Mutating a minibinder against a BclA C-terminal domain-containing protein

Target, from Chryseobacterium: MRIREINSNVGIGGIDRNVVADANGVLKTIDFNAYGLFHARLAGDQVFSSPGNIMTLLFNSPLSTSPYYSYNTSTGTLTFNQAGNYLVTLQAGFANMAAAGTQLTLGVRPVPDASYLARGTHYAAVAPASATIGELMSYTTLIIVPASGYQVRFTTTSSGTFTVLATESGGTGSGNVTNVTIQKI

Starting binder, 65 residues: HNYDGLSPEERERVEREELKESIRKMIAELTAKLKRMLESGEPDEDNVENIRDLIDQLTQILKEL

The predicted pose of the binder on its target:
Amino acid sequence: MRIREINSNVGIGGIDRNVVADANGVLKTIDFNAYGLFHARLAGDQVFSSPGNIMTLLFNSPLSTSPYYSYNTSTGTLTFNQAGNYLVTLQAGFANMAAAGTQLTLGVRPVPDASYLARGTHYAAVAPASATIGELMSYTTLIIVPASGYQVRFTTTSSGTFTVLATESGGTGSGNVTNVTIQKI
Amino acid sequence: HNYDGLSPEERERVEREELKESIRKMIAELTAKLKRMLESGEPDEDNVENIRDLIDQLTQILKEL
């Protein structure tokens, strides 16, 4: 088969399929964009009351559909169904902070538990008192998944106490604040 | 917290000392928690490692303030 005038026949995303080749050069089609996305919102507010402990963030079922991911909403465990590279963004709102100088850490930990795959820390010099609008933290990292079936959880830890908000609320309305987004690359 | 009559420099100094005291309190509480966990005989190793890391980070911030 000859691919003639490929630049003249530009496909339509979401309708046309990507054409790829396997290791043997056999041409195949794939809907690459439909399979790569994971996005989930925190299931409900989570109170962090035990400084020094590591708390698992519990998300709802993902808003996206992908065969690359399986998520257990009871344990907060994400299973990667394919090896590869994944861009992970964690966003969290931290309300009801009790003390100034509180460390806020977001992280990705393996299951069974071991050292962080990745983490980020923000130091909140001021402890905002609001119960409905929190200190916002967003953390993006690359996760290298070594094999199908590899499991992680998303975590927070701190030197202080707070509430991780699912929904932020203000005078103009309310919306989701704490979520996780993953894109296979 | 009464800042009346303080210059901007004096207010900044008072606020810094209050932040330092908050950090010292958190270090003391984490240190006491770590001691209790280690005395328990079967401590959660991930939480022990995490608490040590939190104390070390707070101690470094305190030195820089």
């Amino acid at each position: 088969m000859r691919i003639r005038e490929i630049n003249s026949n530009v496909g339509i995303g979401g309708i046309d399929r990507n054409v790829v080749a396997d290791a043997n050069g056999v041409l195949k089609t794939i809907d690459f964009n439909a399979y790569g996305l994971f996005h989930a919102r925190l299931a409900g507010d989570q109170v962090f009351s035990s400084p020094g402990n590591i708390m698992t963030l519990l998300f709802n079922s993902p808003l996206s559909t992908s065969p690359y991911y399986s998520y257990n909403t009871s344990t907060g465990t994400l299973t990667f169904n394919q090896a590869g590279n994944y861009l992970v963004t964690l966003q969290a709102g931290f309300a009801n902070m009790a003390a100034a100088g509180t460390q806020l850490t977001l992280g990705v930990r393996p299951v069974p538990d071991a050292s962080y795959l990745a983490r980020g820390t923000h130091y909140a010099a001021v402890a905002p008192a609001s119960a409905t609008i929190g200190e916002l933290m967003s953390y993006t990292t690359l996760i290298i998944v070594p094999a199908s079936g590899y499991q992680v959880r998303f975590t927070t830890t701190s030197s202080g106490t707070f509430t991780v908000l699912a929904t932020e609320s203000g005078g103009t309305g309310s919306g989701n604040v704490t979520n996780v987004t993953i894109q296979k690359i | 917290h009464n800042y009346d009559g303080l210059s901007p420099e004096e207010r900044e100094r008072v606020e810094r000392e209050e932040l330092k005291e908050s950090i010292r309190k958190m270090i003391a509480e984490l240190t006491a928690k770590l001691k209790r966990m280690l005395e328990s005989g079967e401590p959660d190793e991930d939480n022990v490692e995490n608490i040590r890391d939190l104390i070390d980070q707070l101690t470094q911030i305190l030195k820089e303030l």

Binder helix 1 lies along target loops around Pro51, Ala100 and Ser159. Helix 2 shares the Pro51 loop and crosses strands carrying target Gln103, Arg109, Arg119, Tyr123 and Thr157. All structures and outcomes here are a model's predictions, plausible but never measured. Each design mutates the best binder so far, the incumbent, and is compared with it.

1. Binder Lys33 hydrogen-bonds to target Ser50, Asn53 and the Pro51 backbone. Is Lys33Thr predicted to hold the target more firmly than the incumbent does? Result: No, far less firmly. The model finds no reliable placement for the binder. Threonine is probably too short to reach this loop.

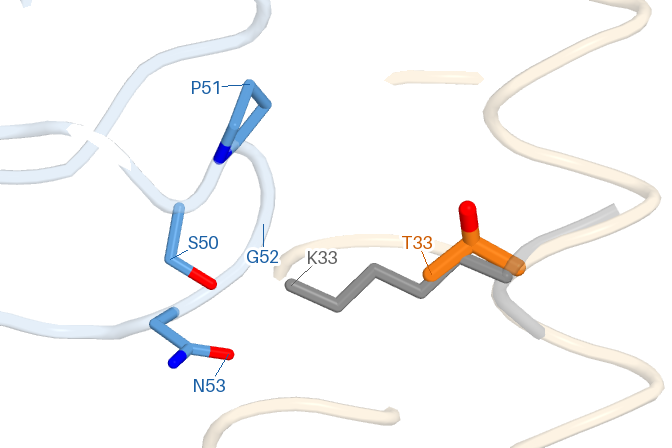
Lys33Thr, overlaid on the earlier pose, beside target Ser50 to Asn53, with old side chains gray, new ones orange and target residues blue throughout. Dashes in these pictures mark polar contacts in a single prediction; the description keeps to bonds found in a majority of the models.

2. Binder Ile61 rests against target Tyr123. What is the call on Ile61Asn: keep, cut or indifferent? Result: Keep; predicted binding improves, and this becomes the incumbent. Asn61 still rests on Tyr123. Binder Leu54 gains target Ser159, while binder Leu58's contact and Gln57's hydrogen bond with target Gln103 disappear. These shifts do not clearly explain the gain.

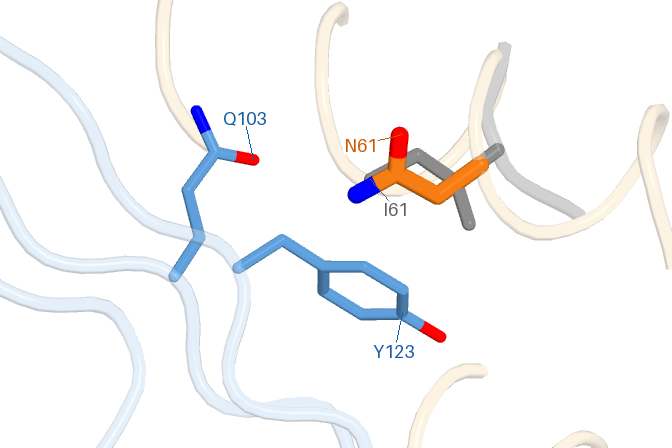
Ile61Asn with target Gln103 and Tyr123.

3. Binder Gln57 lies against target Gln103. Does Gln57His weaken or strengthen the predicted grip? Result: Neither; it is essentially unchanged, and the incumbent stays. Histidine keeps the contact and adds a hydrogen bond to Gln103, which may merely replace bonding to water.

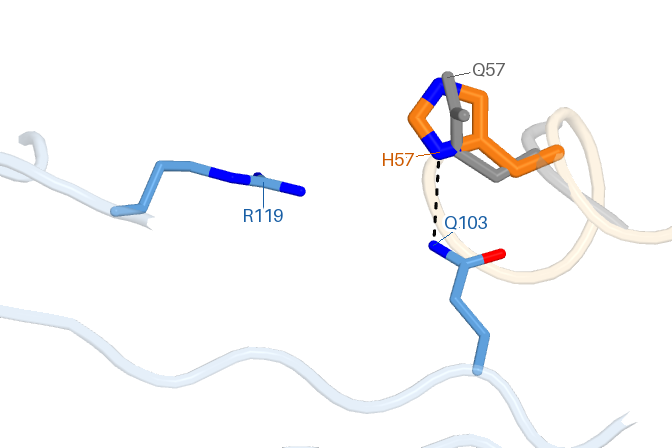
Gln57His with target Gln103 and Arg119.

4. Binder Leu30 nestles against target Pro51 and Ser159. Is Leu30Ala a help, a hindrance or neither? Result: A large hindrance to predicted binding. No trustworthy complex emerges. A lone methyl group probably cannot fill the space between these loops.

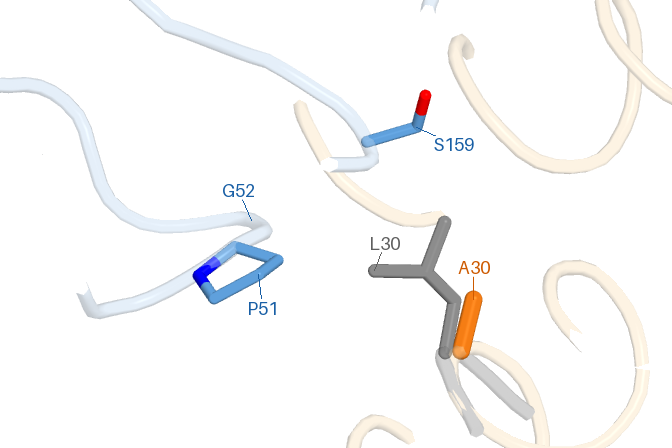
Leu30Ala, overlaid on the earlier pose, with target Pro51, Gly52 and Ser159.

5. Leu30Val alters the same binder leucine, beside target Pro51 and Ser159. Does it hurt predicted binding? Result: Yes, badly. Again the binder's position is uncertain. Valine is hydrophobic but shorter, and less suited to a helix, so with alanine it suggests that leucine's reach matters.

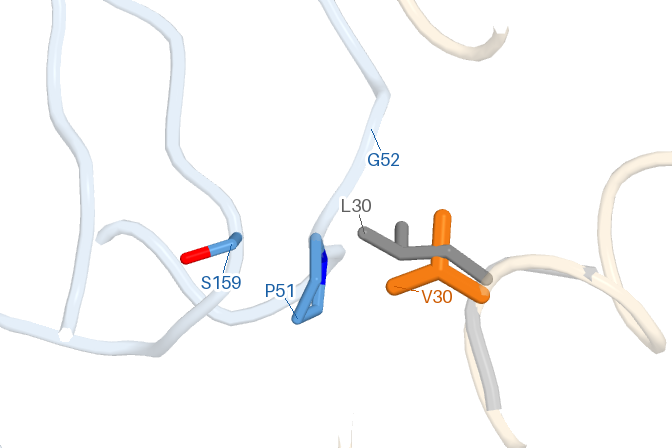
Leu30Val, overlaid on the earlier pose, with target Pro51, Gly52 and Ser159.

6. Binder Met26 touches target Gly101, Thr102 and Ser159, and binder Gln57 touches target Gln103. Is Met26Gln with Gln57Met predicted to improve on the incumbent? Result: Yes, an improvement, and both mutations carry forward. Gln26 hydrogen-bonds to target Ser159 and the Ala100 backbone, while Met57 spans target Gln103 and Thr121. Binder Ile23 now meets target Gly101, and binder Asn61 hydrogen-bonds to Gln103, though binder Leu54 leaves Ser159. An amide plausibly suits the polar loops and methionine the strand surface, but neither can be credited separately.

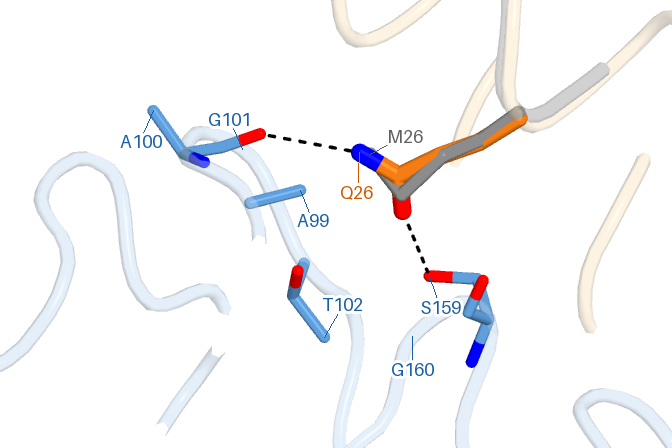
Met26Gln with target Ala99 to Thr102, Ser159 and Gly160.

7. Binder Leu58 sits against target Ser159. Should Leu58Phe hold the target more firmly than the incumbent? Result: No, far less firmly in the prediction. The model cannot settle on a bound arrangement. The rigid ring may crowd the interface or disturb the binder's own packing.

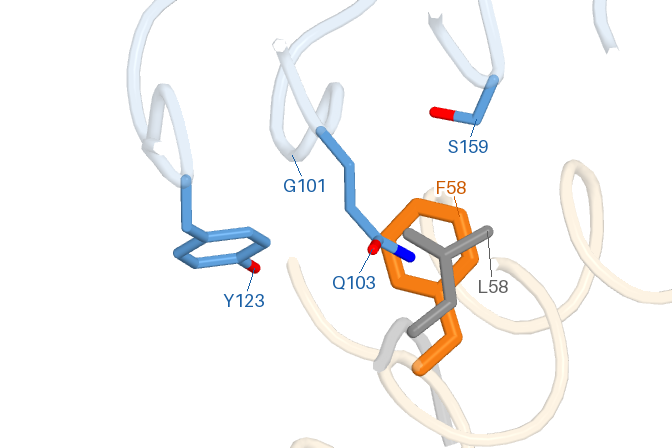
Leu58Phe with target Gly101, Gln103, Tyr123 and Ser159.

8. Binder Lys33 still hydrogen-bonds to target Ser50, Asn53 and the Pro51 backbone. Keep, cut or indifferent for Lys33Met? Result: Cut; predicted binding worsens sharply. Met33 only grazes Pro51, and binder Leu54 and Asn61 lose their links to target Gln103. Methionine has length but no amino group, so this and the threonine design suggest that the loop needs a far-reaching hydrogen-bond donor.

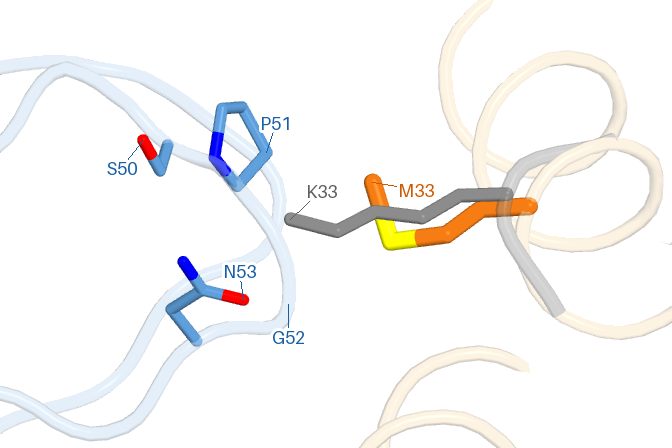
Lys33Met with target Ser50 to Asn53.

9. Binder Leu19 covers target Ala100, and binder Leu54 contacts target Gln103 and Ser158. Does Leu19Asn with Leu54Met weaken or strengthen the predicted grip? Result: It weakens it greatly. Asn19 merely brushes target Ala100, Gly101 and Ala125, and Met54 shifts to target Thr157, Ser158 and Ser159. Binder Ile23, Met57 and Asn61 also lose contacts. Lost hydrophobic cover on Ala100 could contribute, but either mutation may be responsible.

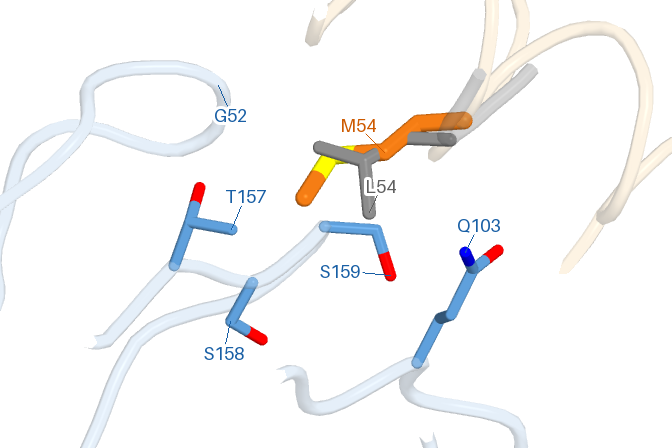
Leu54Met with target Gly52, Gln103 and Thr157 to Ser159.

10. Binder Asp53 forms a salt bridge with target Arg119. What is the verdict on Asp53Pro: help, hindrance or neither? Result: A major hindrance to modelled binding. Pro53 makes no lasting contact, binder Ile23 leaves target Gly101, and binder Asn61 loses its bond to target Gln103. Proline both removes the charge and tends to bend helices, so the salt bridge may be only part of the cost.

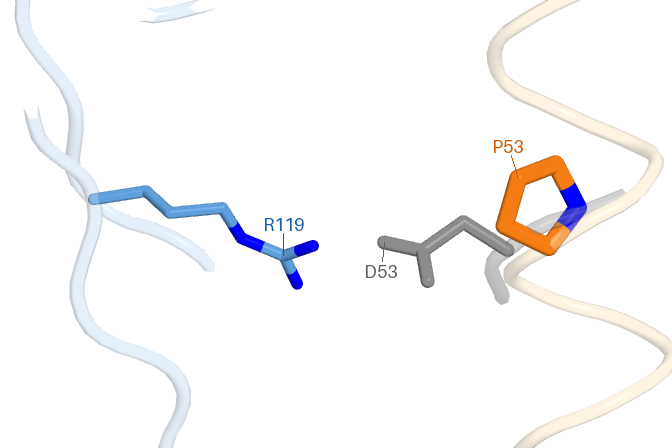
Asp53Pro with target Arg119.

11. Binder Glu49 has no consistent partner on the target. Does Glu49Asp hurt predicted binding? Result: No, it is essentially unchanged, and Glu49 stays. Aspartate finds no partner either, so shortening the side chain while keeping its charge probably matters little.

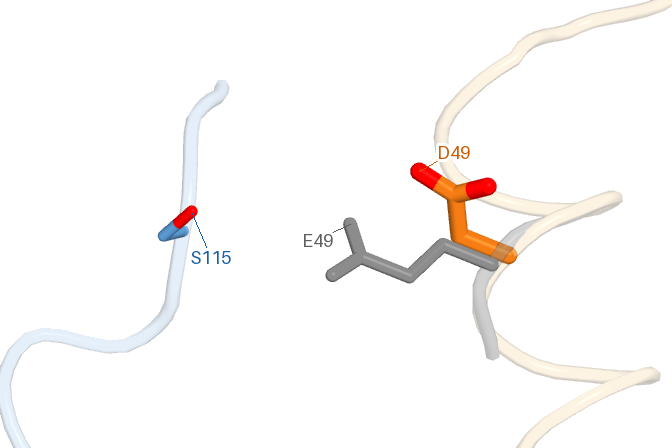
Glu49Asp with target Ser115.

12. Binder Leu54 contacts target Gln103 and Ser158, while binder Asn61 hydrogen-bonds to Gln103 and rests on target Tyr123. Is Leu54Thr with Asn61Leu predicted to be an improvement? Result: No, a long step backward. Thr54 lies on target Ser159 instead, and Leu61 keeps only Tyr123. Binder Lys33 loses target Ser50, and binder Met57 loses target Thr121. Both mutated positions give up Gln103, a plausible cause, though their shares are unknown.

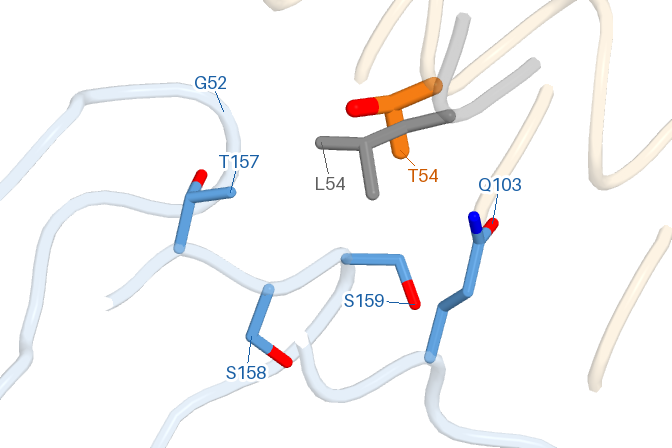
Leu54Thr with target Gly52, Gln103 and Thr157 to Ser159.

13. Binder Ile23 leans on target Gly101 and Tyr123. Is Ile23Ala expected to hold the target more firmly? Result: No, less firmly. Ala23 has no stable contact. Binder Gln26 moves its backbone bond from target Ala100 to Gly101, and binder Leu54 slides from target Gln103 to Ser159. Isoleucine's bulk probably fills the space beside the tyrosine and steadies its neighbours.

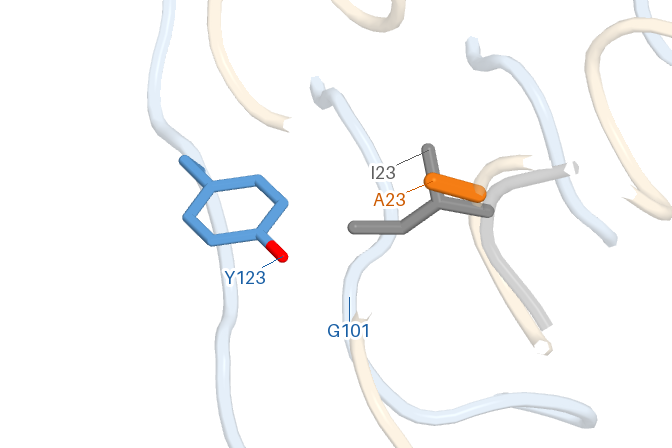
Ile23Ala with target Gly101 and Tyr123.

14. Binder Asn50 hydrogen-bonds to target Thr157 and the Gly52 backbone and touches target Ile54; binder Ile51 sits on Gly52. Keep, cut or indifferent for Asn50Pro with Ile51Leu? Result: Cut; predicted binding worsens. Pro50 contacts target Ile54 and Tyr116 without those hydrogen bonds, and Leu51 scarcely reaches Gly52. Binder Lys33 loses target Ser50, and binder Asp46 trades its salt bridge to target Arg109 for a backbone hydrogen bond. Lost polar contacts or helix strain could explain this, but neither mutation is tested alone.

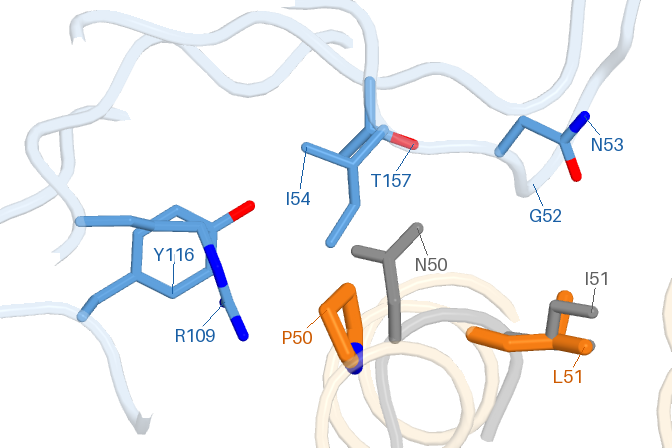
Asn50Pro and Ile51Leu with target Gly52 to Ile54, Arg109, Tyr116 and Thr157.

15. Binder Ile51 sits on target Gly52, and binder Leu54 on target Gln103 and Ser158. Does Ile51Val with Leu54Phe weaken or strengthen the predicted grip? Result: It weakens it severely. Val51 keeps Gly52, and Phe54 extends its contacts to target Gly52, Thr157 and Ser159. Yet binder Ile23 leaves target Gly101 and Tyr123, and binder Gln26 no longer rests on Ser159. The ring may lever helix 1 away, though valine's part cannot be excluded.

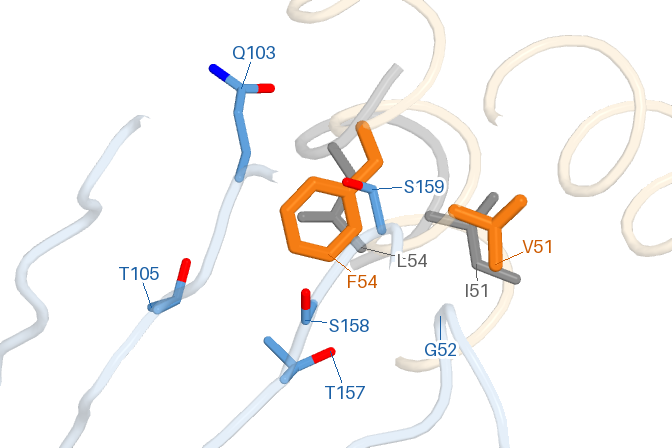
Leu54Phe and Ile51Val with target Gly52, Gln103, Thr105 and Thr157 to Ser159.

16. Binder Asp46 forms a salt bridge with target Arg109 and lies against the negatively charged target Asp113. Is Asp46Gln a help, a hindrance or neither? Result: A help to predicted binding, making this the incumbent. Gln46 hydrogen-bonds to Arg109 and the target Ser115 backbone, and contacts target Asp113 and Ala114. The neutral amide probably relieves repulsion from Asp113 while still engaging the arginine.

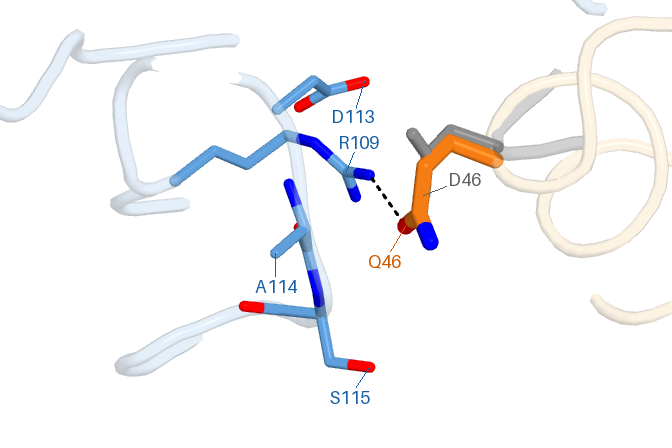
Asp46Gln with target Arg109 and Asp113 to Ser115.

17. Binder Asn47 now only skims target Ile54. Does Asn47Tyr hurt predicted binding? Result: No, it is essentially unchanged, and Asn47 stays. Tyr47 rests on target Asn53 and binder Glu49 gains a hydrogen bond to target Ser115, but binder Lys33 loses its bond to Asn53. The gains and the loss may cancel.

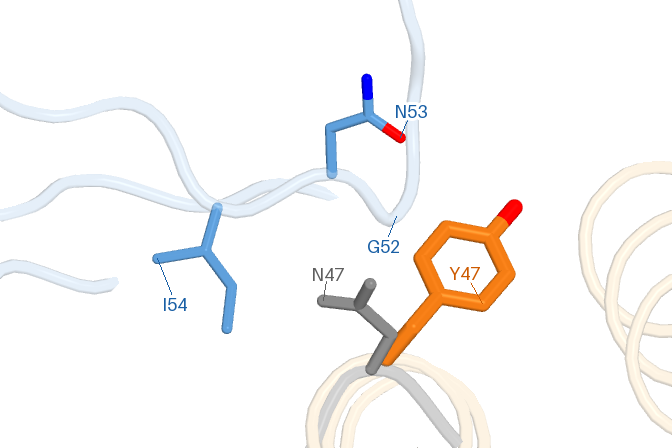
Asn47Tyr with target Gly52, Asn53 and Ile54.

Design 16 is the best overall. It carries Met26Gln, Asp46Gln, Gln57Met and Ile61Asn, and is predicted to bind far better than the starting binder, with a confidently modelled interface.

Final binder: HNYDGLSPEERERVEREELKESIRKQIAELTAKLKRMLESGEPDEQNVENIRDLIDMLTQNLKEL

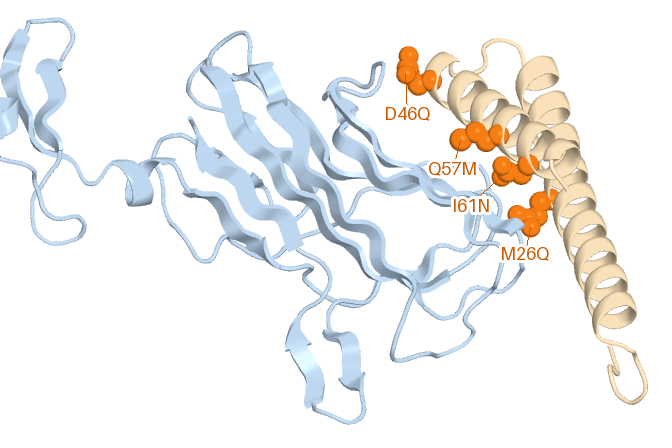
The final complex, with the target pale blue, the binder pale orange and side chains that differ from the start as orange spheres.

On binder helix 1, the predictions favor a long hydrogen-bond donor, Lys33, at the target's Ser50 to Asn53 loop. They also favor full-sized aliphatic side chains: Leu30 between target Pro51 and Ser159, and Ile23 against target Gly101 and Tyr123.

On helix 2, they favor neutral Gln46 between target Arg109 and Asp113, Asp53 facing target Arg119, Leu58 at target Ser159, and Asn61 beside target Gln103 and Tyr123. Support for binder Leu19, Gln26, Asn50, Ile51, Leu54 and Met57 comes only from paired mutations, while positions 47 and 49 tolerate the replacements tried.

The predictions argue against shrinking binder positions 23 or 30, removing the amino group at 33, or placing a negative charge beside target Asp113. Designs with phenylalanine at 54 or 58, or proline at 50 or 53, also fare poorly.